The starting design is a 76-residue helical minibinder against a DNA-binding protein from Burkholderia, and it sits with its first two helices laid against a largely helical stretch of that target.

Target sequence: MSERNPETFQELQARLKSVVEAAEIARKREAADAIQAIRQIVLQYGISAEDIFGRARPNGGRRKRRGPVAPKYRNPETGVTWTGRGKPPQWIAGRNRDLFLITA

Starting design: SNRFSDELIEFTARVAAAIERKLRNGEGPGLLARALSELEAILRRYMSRDDMRRYLERLPRAREAERRAEARRRAQ

Binder F11, V15, I19, L39 and I42 cover a hydrophobic patch that includes target I38, I41, V42, I47, I52 and F53. At one end, binder R21 and K22 form salt bridges with target D51, while helix 2 cradles target Y45. At the other, the binder's N-terminal loop reaches target R27 and E30. All structures and outcomes here come from computation, not experiment. Each mutant is built on the running best, initially this design.

Take R14→I + V15→Y, in helix 1, where R14 lies against target I52 and F53, and V15 against target V42 and I52. After these edits, the binder is predicted to hold on more loosely than the running best. No reliable pose emerges. Tyrosine may be too big for the valine's space, though losing the arginine could also matter.

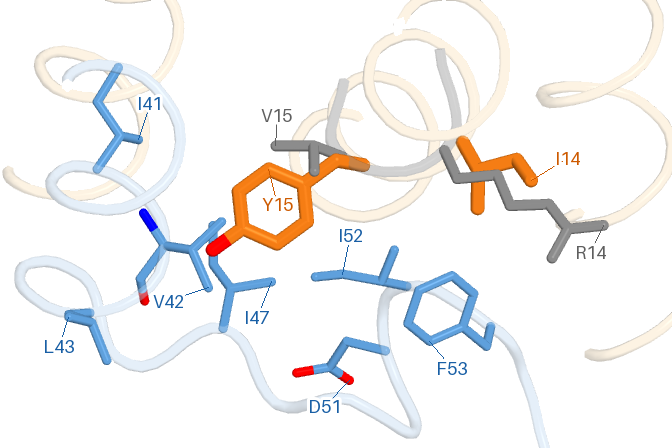
R14→I + V15→Y laid onto the earlier pose near target V42, I52 and F53, with old side chains gray, new ones orange and target residues blue. Dashes in these pictures mark polar contacts in a single prediction; the discussion ignores those that don't recur across predictions.

F11→Q + R21→S changes a ring that touches target I38, I52 and F53, and an arginine paired with target D51. This mutant is computed to be looser than the running best. Its placement is uncertain, but it plausibly suffers from giving up both hydrophobic surface and a complementary charge.

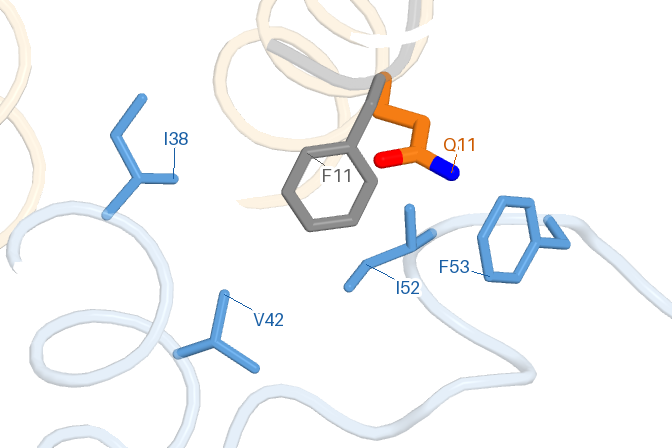
F11→Q overlaid on the earlier pose, among target I38, V42, I52 and F53.

R3→Y replaces a loop arginine that leans on target R27 and pairs with target E30. With it, the modelled grip is about the same, so R3 stays. The tyrosine still meets target R27 but loses the salt bridge, a cost perhaps offset by no longer having two arginines side by side.

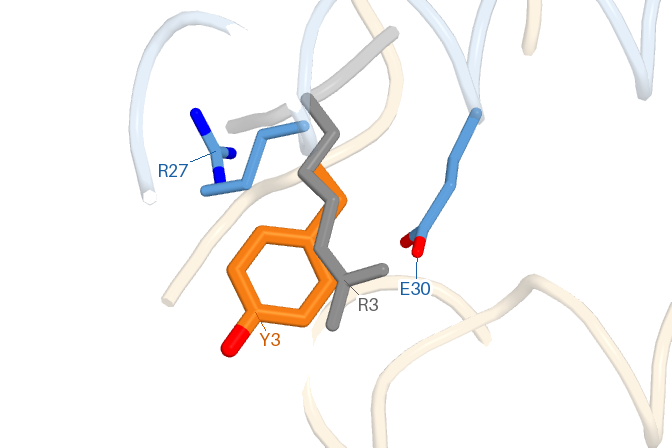
R3→Y beside target R27 and E30.

L8→D puts a charge where helix 1 touches target I35. The edit strengthens predicted binding and is carried forward. D8 still touches that isoleucine, and binder F4, F11 and V15 gain contacts with target I35, R39 and I38, respectively. Binder L39 loses target I41, and binder Y46 loses target D33. Aspartate is an unlikely partner for isoleucine, so the benefit may come from the whole interface settling differently.

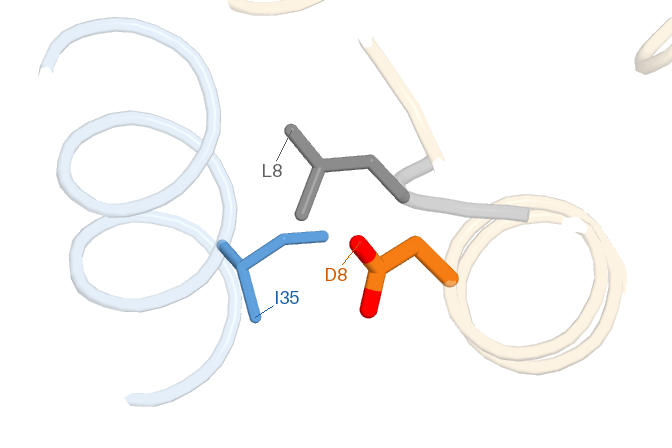
L8→D next to target I35.

K22→F swaps out a lysine that lies along target D51 and forms a salt bridge with it. In the model, this makes the binder less sticky. The ring finds target I47 and binder L32 reaches target Y45, but binder F11 and E38 lose packing. The new hydrophobic contacts apparently cannot repay those losses and the missing charge pair.

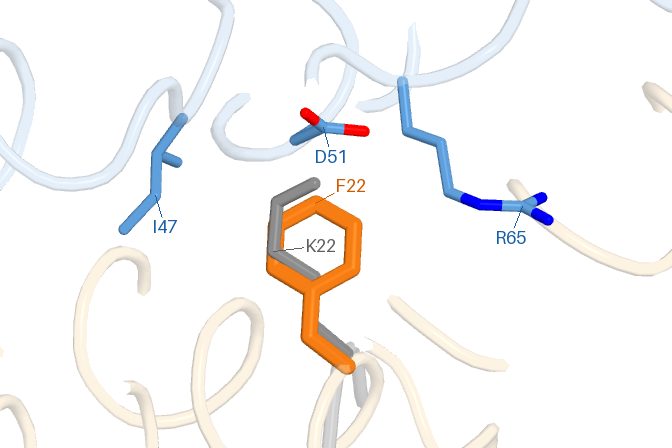
K22→F near target I47 and D51, with the old binder laid onto the new pose.

In A18→R + L43→V, the alanine sits against target D51, while the leucine, in helix 2, only grazes target I38. The pair is expected to leave the complex about as stable, and is not kept. R18 reaches target I47 and takes over target D51 from binder R21 and K22, while V43 makes no lasting contact. It looks like one charge partner standing in for others.

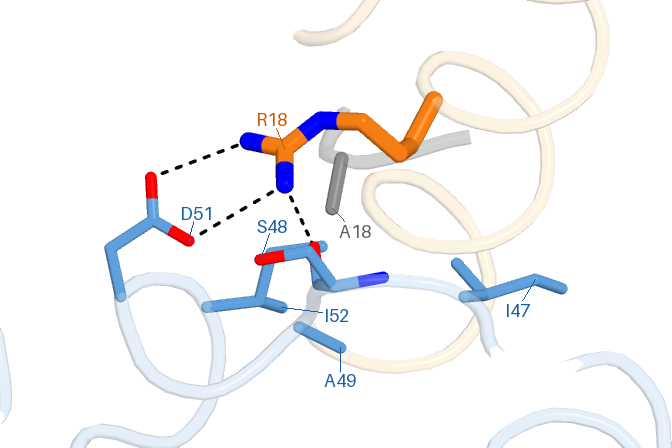
A18→R with target I47, D51 and I52.

F4→K + V15→W alters a loop ring resting on target A31, A34 and I35, plus the valine now nestled against target I38, V42 and I52. The predicted hold is far looser than that of the running best, with no dependable pose. A charge on a nonpolar surface and a bulky indole in the core are both plausible causes.

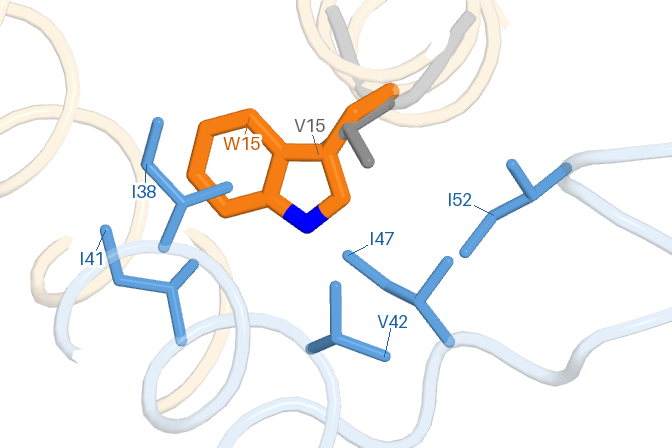
V15→W placed on the earlier pose, facing target I38, V42 and I52.

S1→W + A35→L enlarges the N-terminal serine, which brushes target R27, and a helix 2 alanine tucked against target Y45. This one is computed to be much looser. The model cannot settle on a placement. I suspect leucine crowds target Y45, but the tryptophan's effect cannot be separated out.

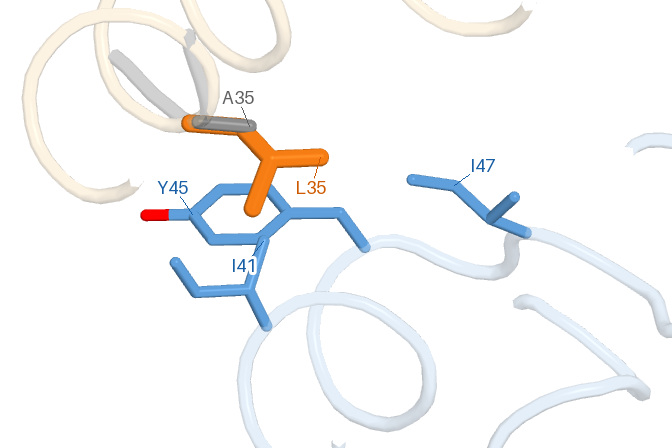
A35→L superimposed on the earlier pose, by target I41, Y45 and I47.

R3→M + V15→F replaces the arginine next to target R27 and E30, and the valine facing target I38, V42 and I52. With these edits, the predicted grip is far worse, and no trustworthy pose results. Every aromatic tried at binder position 15 has accompanied a loss, which suggests limited room, although each came with another edit.

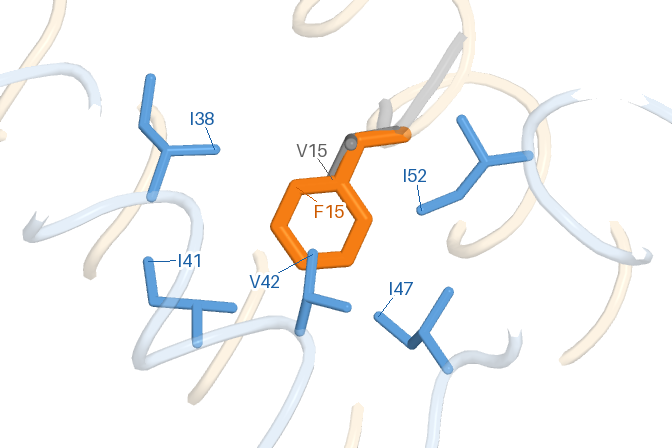
V15→F set onto the earlier pose, near target I38, V42 and I52.

For R14→M + A18→Q, the arginine starts out hydrogen-bonded to the backbone of target I52 and touching target F53, with the alanine against target D51. The edits weaken modelled binding. M14 touches target I52, while Q18 contacts target I47, D51 and I52 and bonds to the D51 backbone. However, binder R21 loses its salt bridge, and binder K22 and E38 lose some packing. The new contacts may simply displace more useful ones.

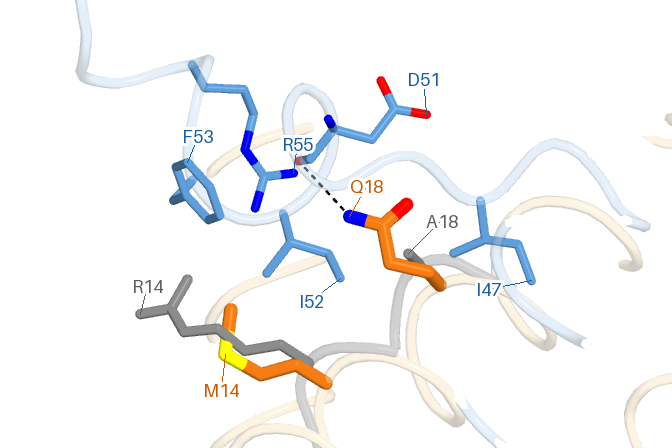
R14→M + A18→Q alongside target I47, D51, I52 and F53.

E38→L changes a helix 2 glutamate that rests against target I41 and Y45 and hydrogen-bonds to the latter. The binder comes out less sticky in the prediction. Leucine keeps only the contact with target I41. Since this is a single edit, it is reasonable to infer that the glutamate's hold on the tyrosine is useful.

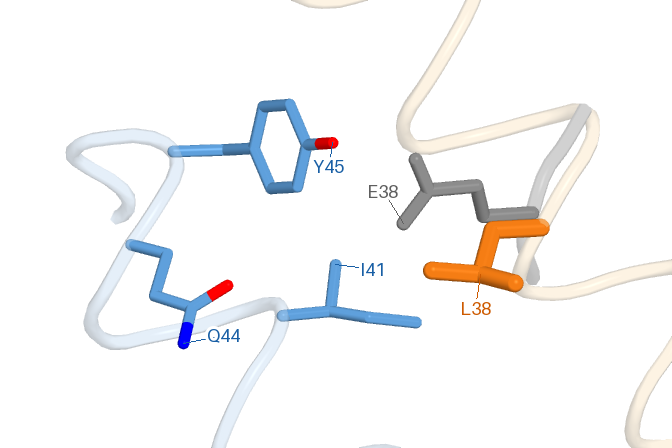
E38→L opposite target I41, Q44 and Y45.

K22→R + E66→D preserves both charges, at the lysine paired with target D51 and a helix 3 glutamate that just skims it. The complex is expected to be about as strong, and the running best stands. R22 retains the salt bridge and bonds to the backbone of target G46, D66 stays peripheral, and binder F11 loses target F53. Either positive side chain seems acceptable at position 22.

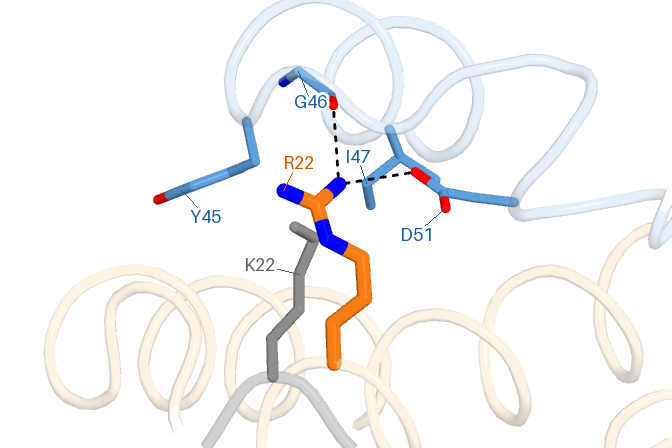
K22→R near target G46, I47 and D51.

A18→L + L43→D revisits the alanine beside target D51 and the leucine at the fringe of target I38. Afterward, the binder is predicted to hold on far more loosely. There is no credible pose to inspect. Aspartate might disturb the binder's own helix packing, or leucine might crowd the salt bridges to target D51.

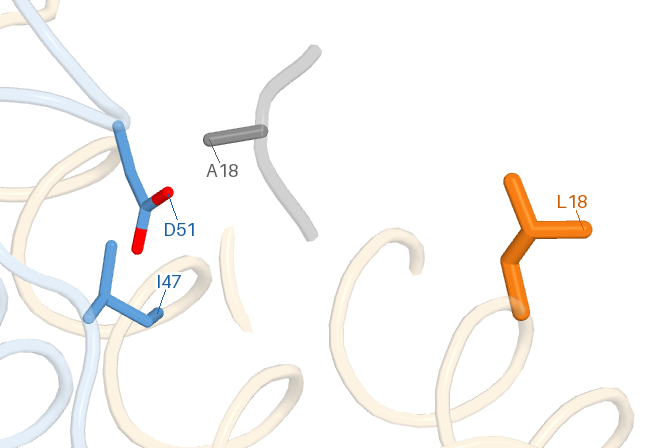
A18→L laid over the earlier pose, beside target I47 and D51.

R3→Y comes up again, now in the binder carrying D8, with the arginine still contacting target R27 and E30. It is computed to be tighter than the running best and is kept. Y3 lies against target E24 and R27 and hydrogen-bonds to E24, while binder Y46 gains a backbone hydrogen bond to target R27. The same edit was neutral before, so D8 may seat the binder in a way that lets the tyrosine reach a new partner.

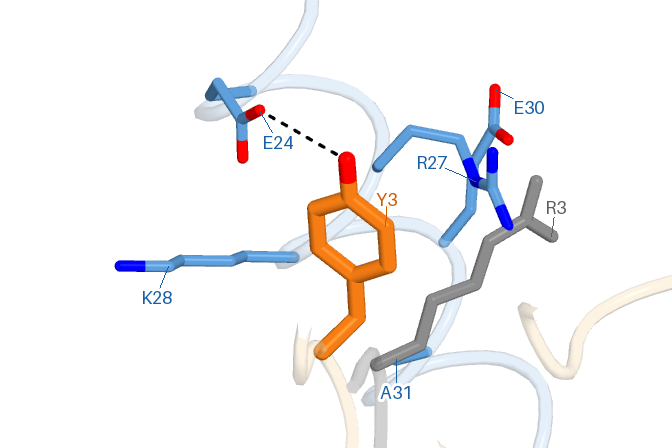
R3→Y among target E24, R27, K28 and E30.

F11→D + A35→N puts polar groups in place of the ring on target I38 and R39 and the methyl on target Y45. The modelled grip is far worse, and the binder finds no convincing position. Burying a carboxylate in the hydrophobic patch is probably costly, and asparagine may also fit poorly against the tyrosine.

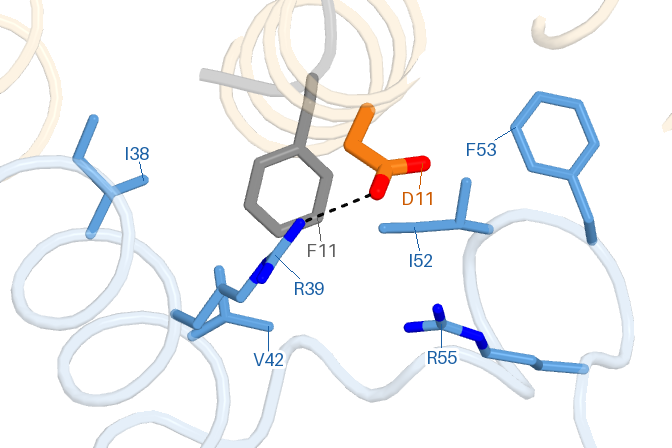
F11→D with target I38, R39, I52 and F53.

L32→M + Y46→F edits helix 2, where the leucine hardly reaches target Y45, and the tyrosine lies on target E30 and A34 with its backbone bonded to target R27. Together they strengthen predicted binding, and both carry forward. M32 contacts target Y45 and I47, binder R34 joins in on target Y45, and F46 keeps the old contacts. Fuller coverage of target Y45 is a likely explanation, though neither edit is tested alone.

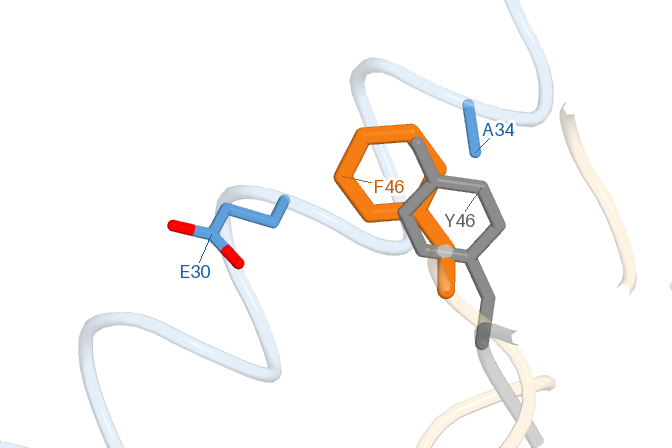
Y46→F against target E30 and A34.

Y3→P + A18→S replaces the tyrosine spanning target E24, R27 and K28, and the alanine on target D51. In the model, the binder becomes far less sticky. P3 touches target R27 and A31 but loses E24, and target R27 now bonds to the backbone of binder S1 instead of F46. S18 adds hydrogen bonds to the backbone of target D51 and I52. Proline may reshape the loop unfavorably, but serine could share the blame.

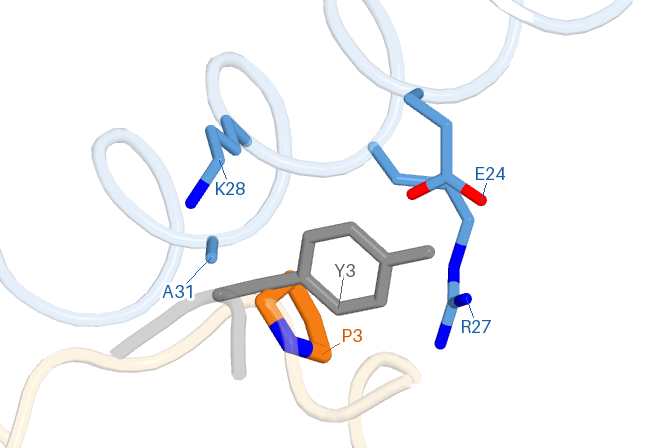
Y3→P beside target E24, R27, K28 and A31.

F11→M + L39→F changes two core residues: F11 touches target I38, R39, I52 and F53, and L39 touches target I38. The pair is expected to weaken the complex. M11 reaches only target I35 and I38, and F39 finds no additional partner. A ring on helix 2 apparently does not replace one that links the target's helix to its I52 and F53.

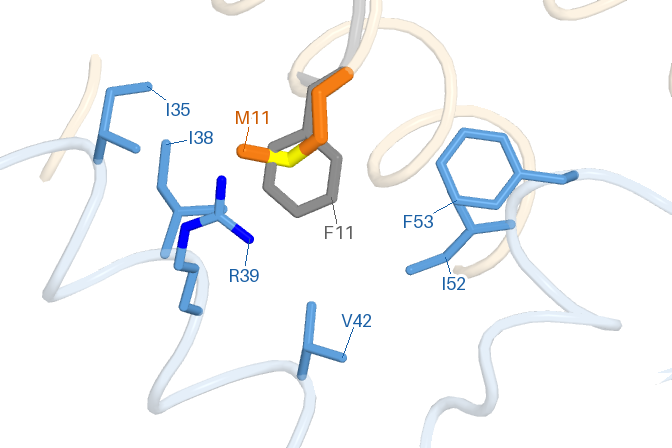
F11→M among target I35, I38, I52 and F53.

A62→V + E66→D sits in helix 3, where the alanine has no consistent target contact and the glutamate only brushes target D51 and I52. After these edits, the binder is predicted to hold on more tightly, and both are kept. V62 stays off the interface and D66 just grazes target D51. Binder R21 gains a hydrogen bond to that residue's backbone, while binder F4 loses target A34. The edited residues' own contacts do not explain the gain.

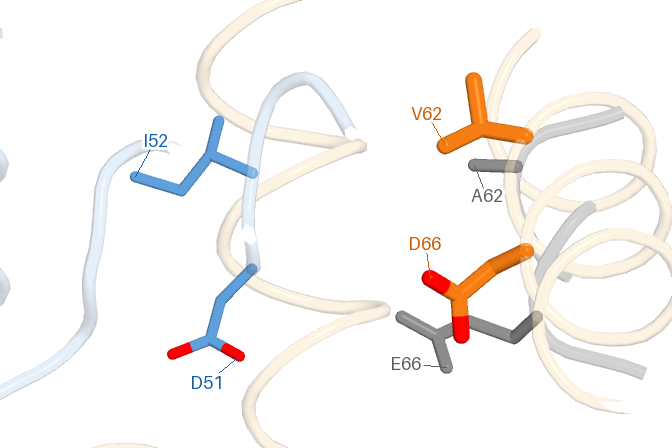
A62→V + E66→D with target D51 and I52.

The best design overall carries R3→Y + L8→D + L32→M + Y46→F + A62→V + E66→D. Its predicted binding is far better than the start's, and its interface is modelled with confidence.

Final design: SNYFSDEDIEFTARVAAAIERKLRNGEGPGLMARALSELEAILRRFMSRDDMRRYLERLPRVREADRRAEARRRAQ

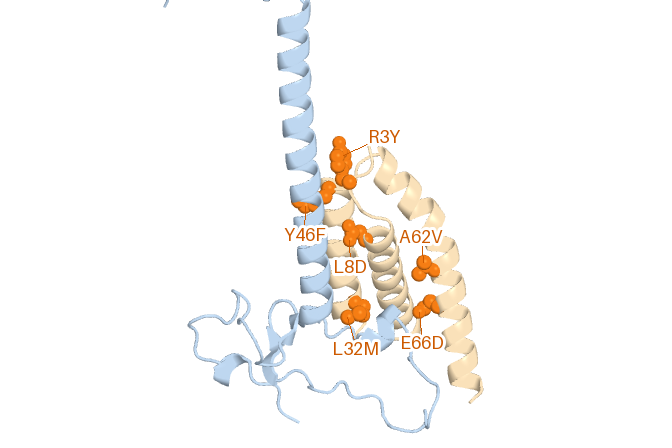
The whole final complex, with the target pale blue, the binder pale orange and the side chains that differ from the start as orange spheres.

Against this target, the predictions favor a closely fitted hydrophobic center: phenylalanine at binder position 11 spanning target I38, R39, I52 and F53, and a compact valine at 15, supported by binder I19, L39 and I42. Around target D51 they favor positive side chains at binder 21 and 22. Around target Y45 they favor a small residue at binder 35 and a hydrogen-bonding glutamate at 38, with methionine at 32 helping when paired with phenylalanine at 46. Toward the binder's N-terminus they favor aspartate at 8 and, with that in place, tyrosine at 3 reaching target E24. Binder V62 and D66 are favored as a pair, for unclear reasons.

The clearest things to avoid, each seen as a single edit, are trading the binder's K22 salt bridge or E38 hydrogen bond for a hydrophobic side chain. More tentatively, because the evidence comes from paired edits, the predictions disfavor aromatics at binder 15, replacing the ring at 11, larger residues at 35, proline at 3, and charges at 4 or 43.